# A helical minibinder against a Campylobacterota stress responsive protein

The starting design is an 81-residue minibinder with three helices. Helices 1 and 3 lie against a helical stretch of its target, a stress responsive protein from Campylobacterota, and its tail reaches the target's strands.

Target sequence: MIVHIVMFKFNETNKEAHIDKATQMLSDLAHSVPTLNSIEIGKDFSNQERSMDLVITTTFDTQEALNAYAIHPAHLKVVEFIKATTEYSKVVDYEK

Starting binder: GREETRRESLALIAEMEGSLEIYGRLFRDDPDSQRHIAMNKGRLKELKKLDPSSPDTLRELRELHAAIVRVFAKRVRDLGV

On helix 1, Glu15, Ile22, Tyr23, Arg25 and Leu26 meet the target between Ile71 and Lys83. On helix 3, Arg77 hydrogen bonds to target Asn67 and forms a salt bridge with target Asp93. The binder's terminal Val81 rests among target Phe8, His75, Val79 and Ile82.

All structures and binding outcomes here are computer predictions, not measurements. Each variant is compared with the baseline, the best design up to that point, and every mutation is in the binder.

## Helix 1 along target Pro73 and Glu80

Gly18Ala adds a methyl group where the glycine only grazes target Pro73. The modelled interface is essentially unchanged, and the starting design remains the baseline. Alanine does pack against the proline, but this small contact apparently adds little.

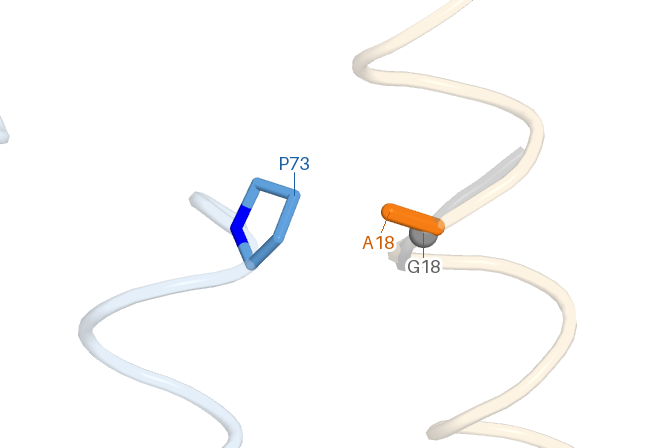
Gly18Ala beside target Pro73, with the old side chain in gray, the new one in orange and target residues in blue. Only one of the repeated predictions is pictured each time, with dashes for its possible hydrogen bonds; the description keeps to bonds found in a majority of the models.

Arg25His replaces the arginine that forms a salt bridge with target Glu80. The modelled interface deteriorates. Histidine still lies against Glu80, but the salt bridge is gone, probably because histidine is shorter and mostly uncharged.

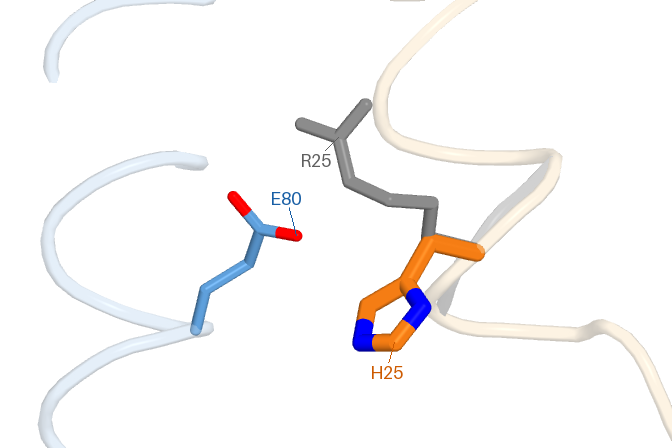
Arg25His with target Glu80.

Glu15Ile puts a hydrophobic side chain in place of the glutamate that rests on target His72 and Pro73. Here the modelled interface deteriorates. Isoleucine keeps only the Pro73 contact, and binder His65 loses touch with target Ile71. A longer, acidic side chain may be a better neighbour for the target's histidine.

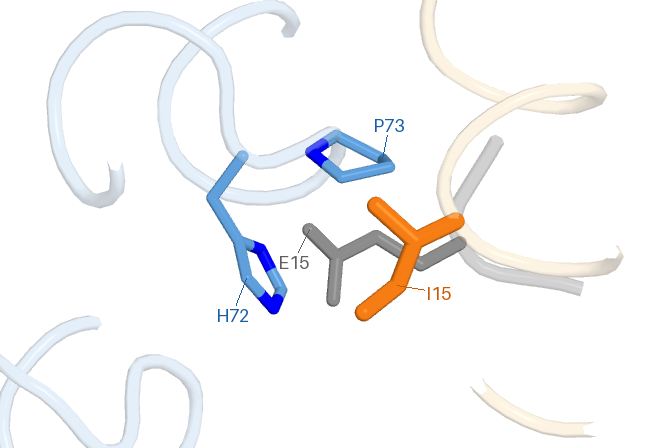
Glu15Ile with target His72 and Pro73.

Arg25Val places a small, branched residue at the salt bridge to target Glu80. A large deterioration of the modelled interface follows. Valine hardly reaches Glu80, and two other contacts disappear: binder Ile22 with target Pro73, and binder Val69 with target Asn67. Taken with the histidine variant, this suggests that the position needs both reach and positive charge.

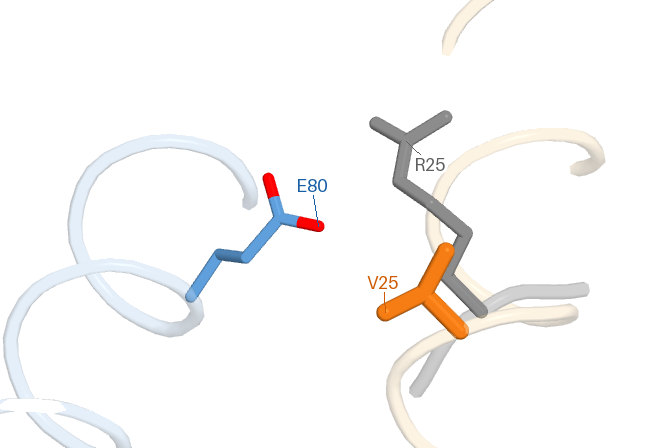
Arg25Val with target Glu80.

Glu15His swaps the glutamate on target His72 and Pro73 for an aromatic ring. The modelled interface deteriorates sharply. Histidine keeps both contacts, and binder Val81 even gains a backbone hydrogen bond to target His4, so the contacts do not explain the result. Both replacements for Glu15 remove its negative charge, which may be what matters.

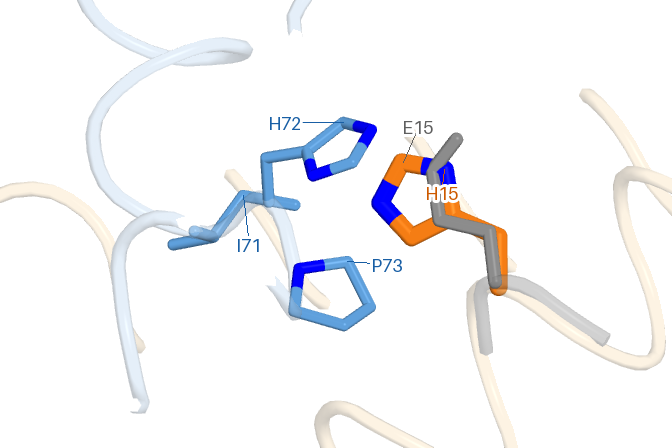
Glu15His with target Ile71, His72 and Pro73.

Ile22Val trims one carbon from a side chain that spans target Pro73, Leu76, Lys77 and Glu80. The modelled interface improves, and this variant becomes the baseline. Valine gives up Pro73 and keeps the other three. Binder Ser19 now packs against target Ile71 and hydrogen bonds to its backbone, while binder Leu26 gains target Leu76. Binder Tyr23 and His65 both leave target Ile71, and Tyr23 also leaves target Leu76. The smaller side chain may let helix 1 settle differently in this background.

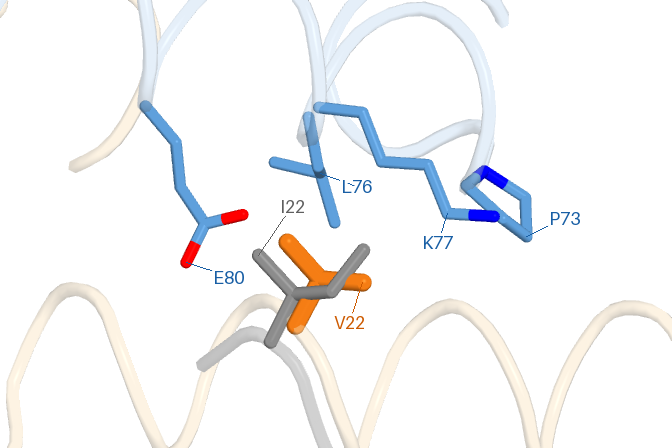
Ile22Val with target Pro73, Leu76, Lys77 and Glu80.

## Helix 3 and the scaffold behind the interface

Val71Ala shrinks a helix 3 residue that has no lasting contact with the target. The modelled interface deteriorates markedly. Alanine makes no contact either, but binder Ser19, Val69 and Val76 lose their packing on target Ile71, Ala68 and Ala70, respectively. Binder Tyr23 returns to target Ile71 and Leu76. The valine may help hold the binder's helices in position.

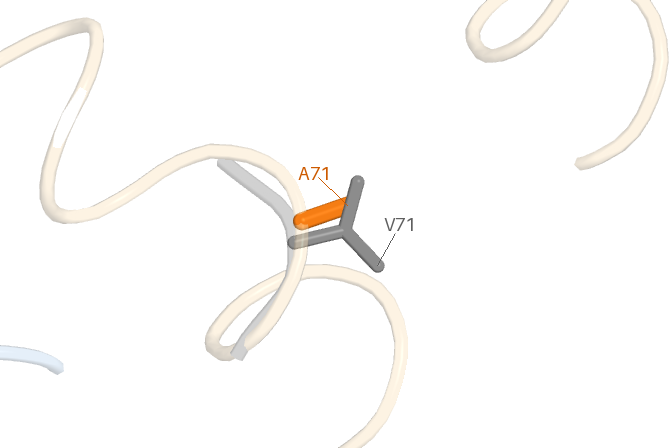
Val71Ala, with no target residue near enough to show.

Met39Lys introduces a charge on helix 2, where the methionine makes no steady target contact. The modelled interface holds level, and the mutation is not kept. Lysine also stays clear of the target, which probably explains the indifference.

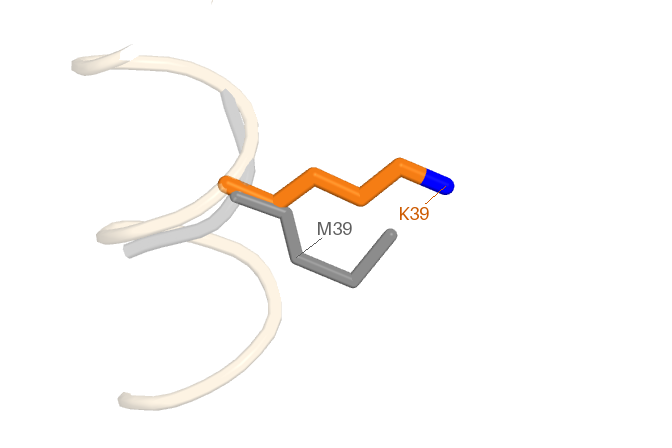
Met39Lys, with no target residue near enough to show.

Gly1Ser changes the binder's first residue, which has no consistent contact with the target. No real change appears in the modelled interface, and the baseline stands. Serine is just as uninvolved, as might be expected at a free chain end.

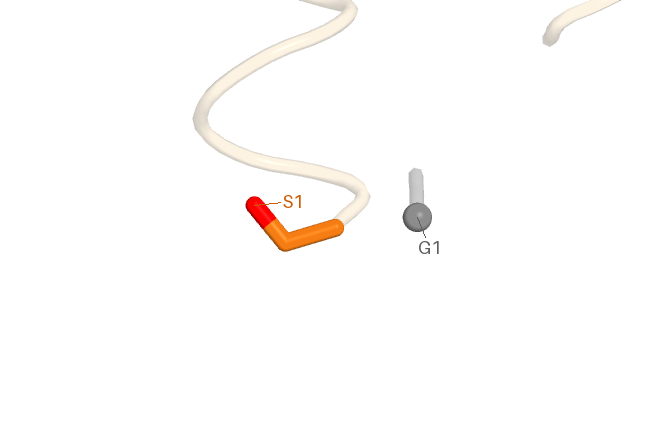
Gly1Ser, with no target residue near enough to show.

Val76Ile adds one carbon to the helix 3 residue that sits on target Ala70 and Leu76. The modelled interface deteriorates substantially. Isoleucine keeps both partners, and binder Tyr23 regains target Leu76. However, binder Glu15, Ser19 and Val22 lose their packing on target His72, Ile71 and Lys77, respectively. The site seems to have no spare room, so extra bulk may shift helix 1.

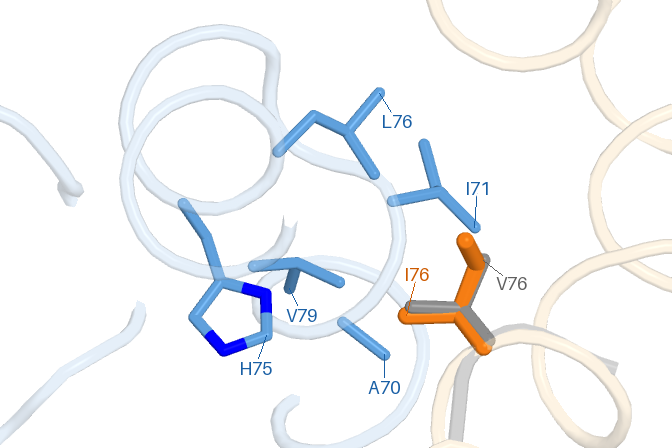
Val76Ile with target Ala70, Ile71, His75, Leu76 and Val79.

Ile37Val shortens a helix 2 residue with no steady target contact. The modelled interface improves, and the baseline now carries Ile22Val/Ile37Val. Valine does not engage the target either, so the contacts offer no explanation. An indirect effect on the binder's fold is possible.

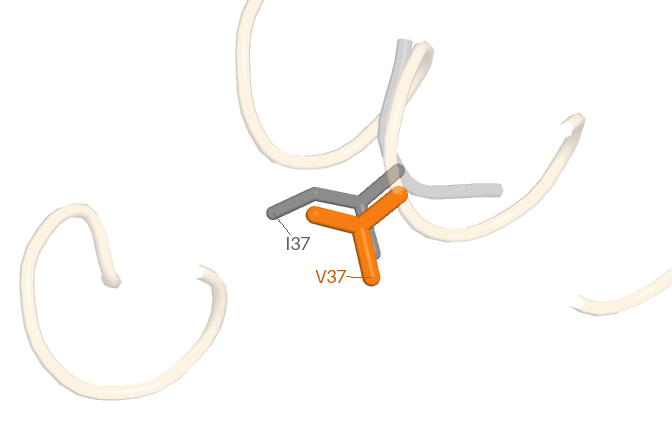
Ile37Val, with no target residue near enough to show.

## Around target Ile71, Leu76 and Val79

Val22Ile restores the original residue where valine touches target Leu76, Lys77 and Glu80. The modelled interface stays about the same, so Val22 is retained. Isoleucine recovers target Pro73, while binder Leu26 loses target Leu76, and the two changes may offset each other. With binder Val37 present, valine's earlier advantage at position 22 is no longer evident.

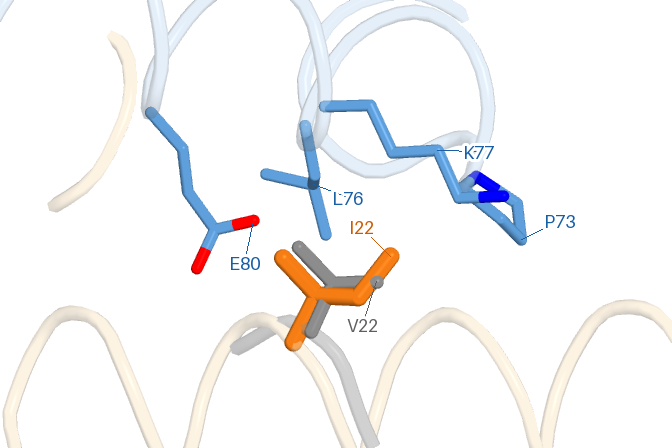
Val22Ile with target Pro73, Leu76, Lys77 and Glu80.

Ile68Met puts a flexible side chain where the isoleucine only brushes target Ile71. This leaves the modelled interface much as it was, and the baseline is unchanged. Methionine's contact is equally marginal. Binder Ser19 stops packing on target Ile71, which suggests that this contact is not essential by itself.

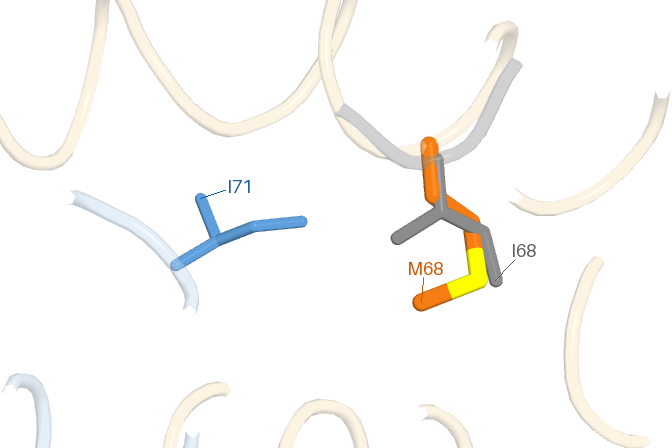
Ile68Met with target Ile71.

Leu26Ala removes most of a side chain that covers target Leu76, Val79 and Glu80. The modelled interface deteriorates. Alanine loses that packing and makes a backbone hydrogen bond to target Lys83. Binder Leu79 moves from target Val79 to Lys83, and binder Val81 loses target Phe8. The new bond probably cannot make up for the lost hydrophobic packing.

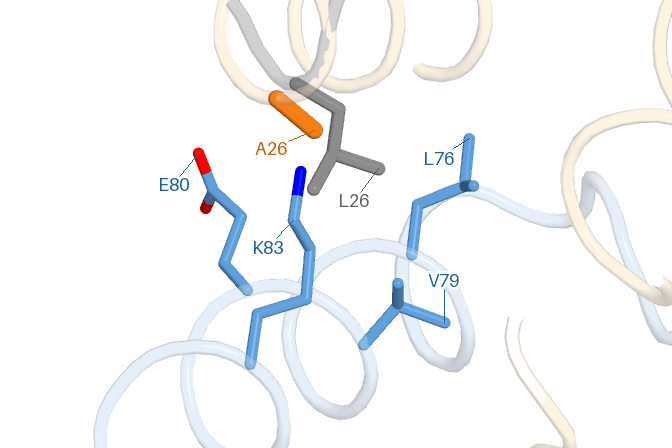
Leu26Ala with target Leu76, Val79, Glu80 and Lys83.

Glu60Lys reverses a charge on helix 3, at a residue with no steady target contact. The modelled interface shows little difference, and the mutation is set aside. Lysine finds no partner on the target either, so the charge here seems unimportant.

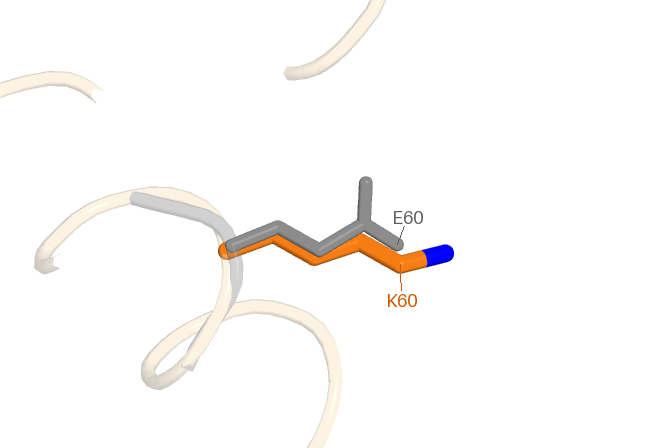
Glu60Lys, with no target residue near enough to show.

Phe72Arg replaces an aromatic ring that makes only glancing contact with target Ile71. With this mutation the modelled interface deteriorates. Arginine touches Ile71 just as lightly, and binder Tyr23 takes over from Ser19 in packing against it. A charged group may fit poorly where the ring could be supporting the binder's own helices.

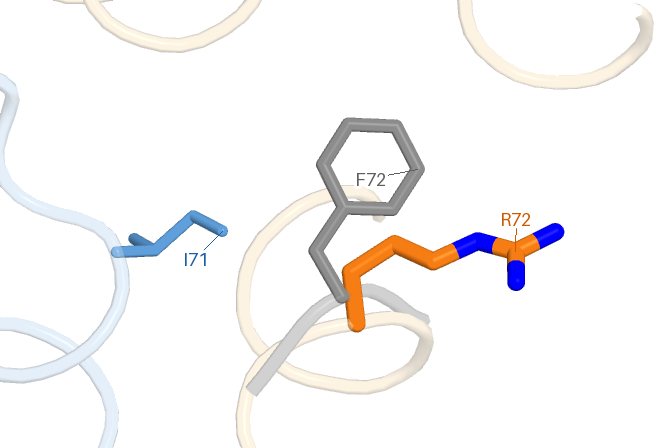
Phe72Arg with target Ile71.

Ala73Ser adds a hydroxyl to the residue resting on target Asn67. The modelled interface is about level with the baseline, which keeps its alanine. Serine preserves the contact without gaining a hydrogen bond, and binder Leu79 loses target Val79. Either small side chain appears to fit beside the asparagine.

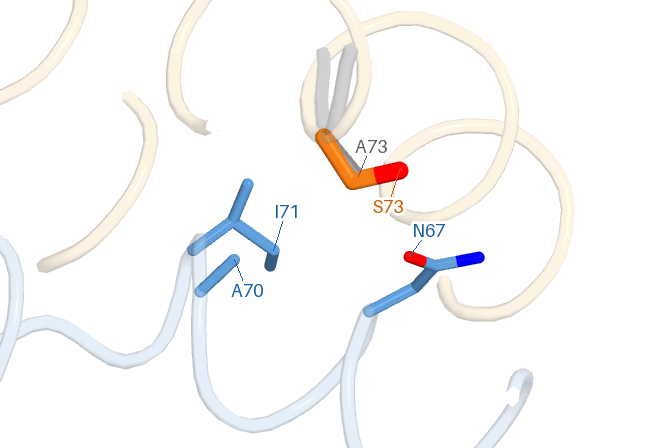
Ala73Ser with target Asn67, Ala70 and Ile71.

Leu26Phe sets an aromatic ring in place of the leucine on target Leu76, Val79 and Glu80. The modelled interface deteriorates greatly. Phenylalanine keeps Val79 and Glu80 but trades Leu76 for Lys83, which binder Leu79 now also touches. Since alanine also fares poorly, the site probably calls for leucine's intermediate size and shape.

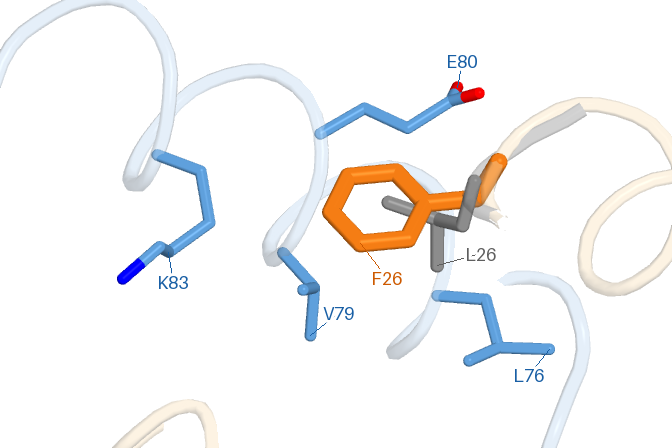
Leu26Phe with target Leu76, Val79, Glu80 and Lys83.

## The resulting complex

The best design overall is Ile22Val/Ile37Val. Its modelled interface is greatly improved over the start and is predicted with confidence.

Final binder: GREETRRESLALIAEMEGSLEVYGRLFRDDPDSQRHVAMNKGRLKELKKLDPSSPDTLRELRELHAAIVRVFAKRVRDLGV

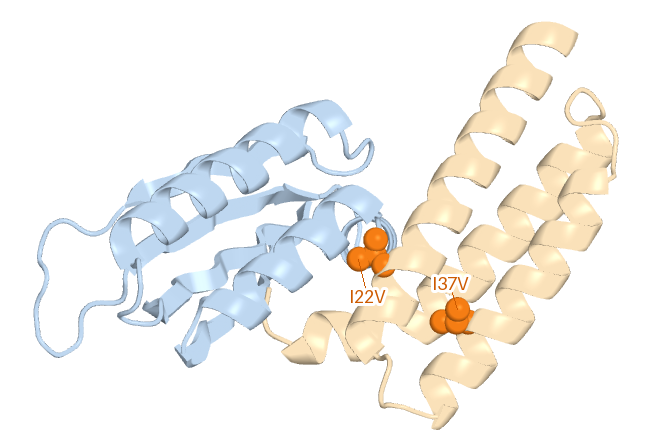
The whole final complex, with the target in pale blue, the binder in pale orange and the side chains that differ from the start as orange spheres.

## What this target wants from a binder

The predictions favor closely fitted aliphatic side chains around target Leu76 and Val79: leucine at binder position 26, valine at 76, and valine or, depending on the background, isoleucine at 22. Beside this patch, they favor a long, positive Arg25 for target Glu80 and an acidic Glu15 near target His72 and Pro73.

Other contacts in the best design are untested by mutation. Binder Ser19 hydrogen bonds to the backbone of target Ile71, Val69 packs on the same residue, and Arg77 links target Asn67 and Asp93. In the binder's tail, Gly80 hydrogen bonds to target Ser89, and Val81 sits among target Phe8, His75, Val79 and Ile82.

Behind the interface, the predictions favor binder Val37, Val71 and Phe72, while tolerating the mutations tried at 1, 18, 39, 60, 68 and 73. They argue against extra bulk at binder positions 26 and 76, alanine at 26 or 71, arginine at 72, and loss of the charge at 15 or 25.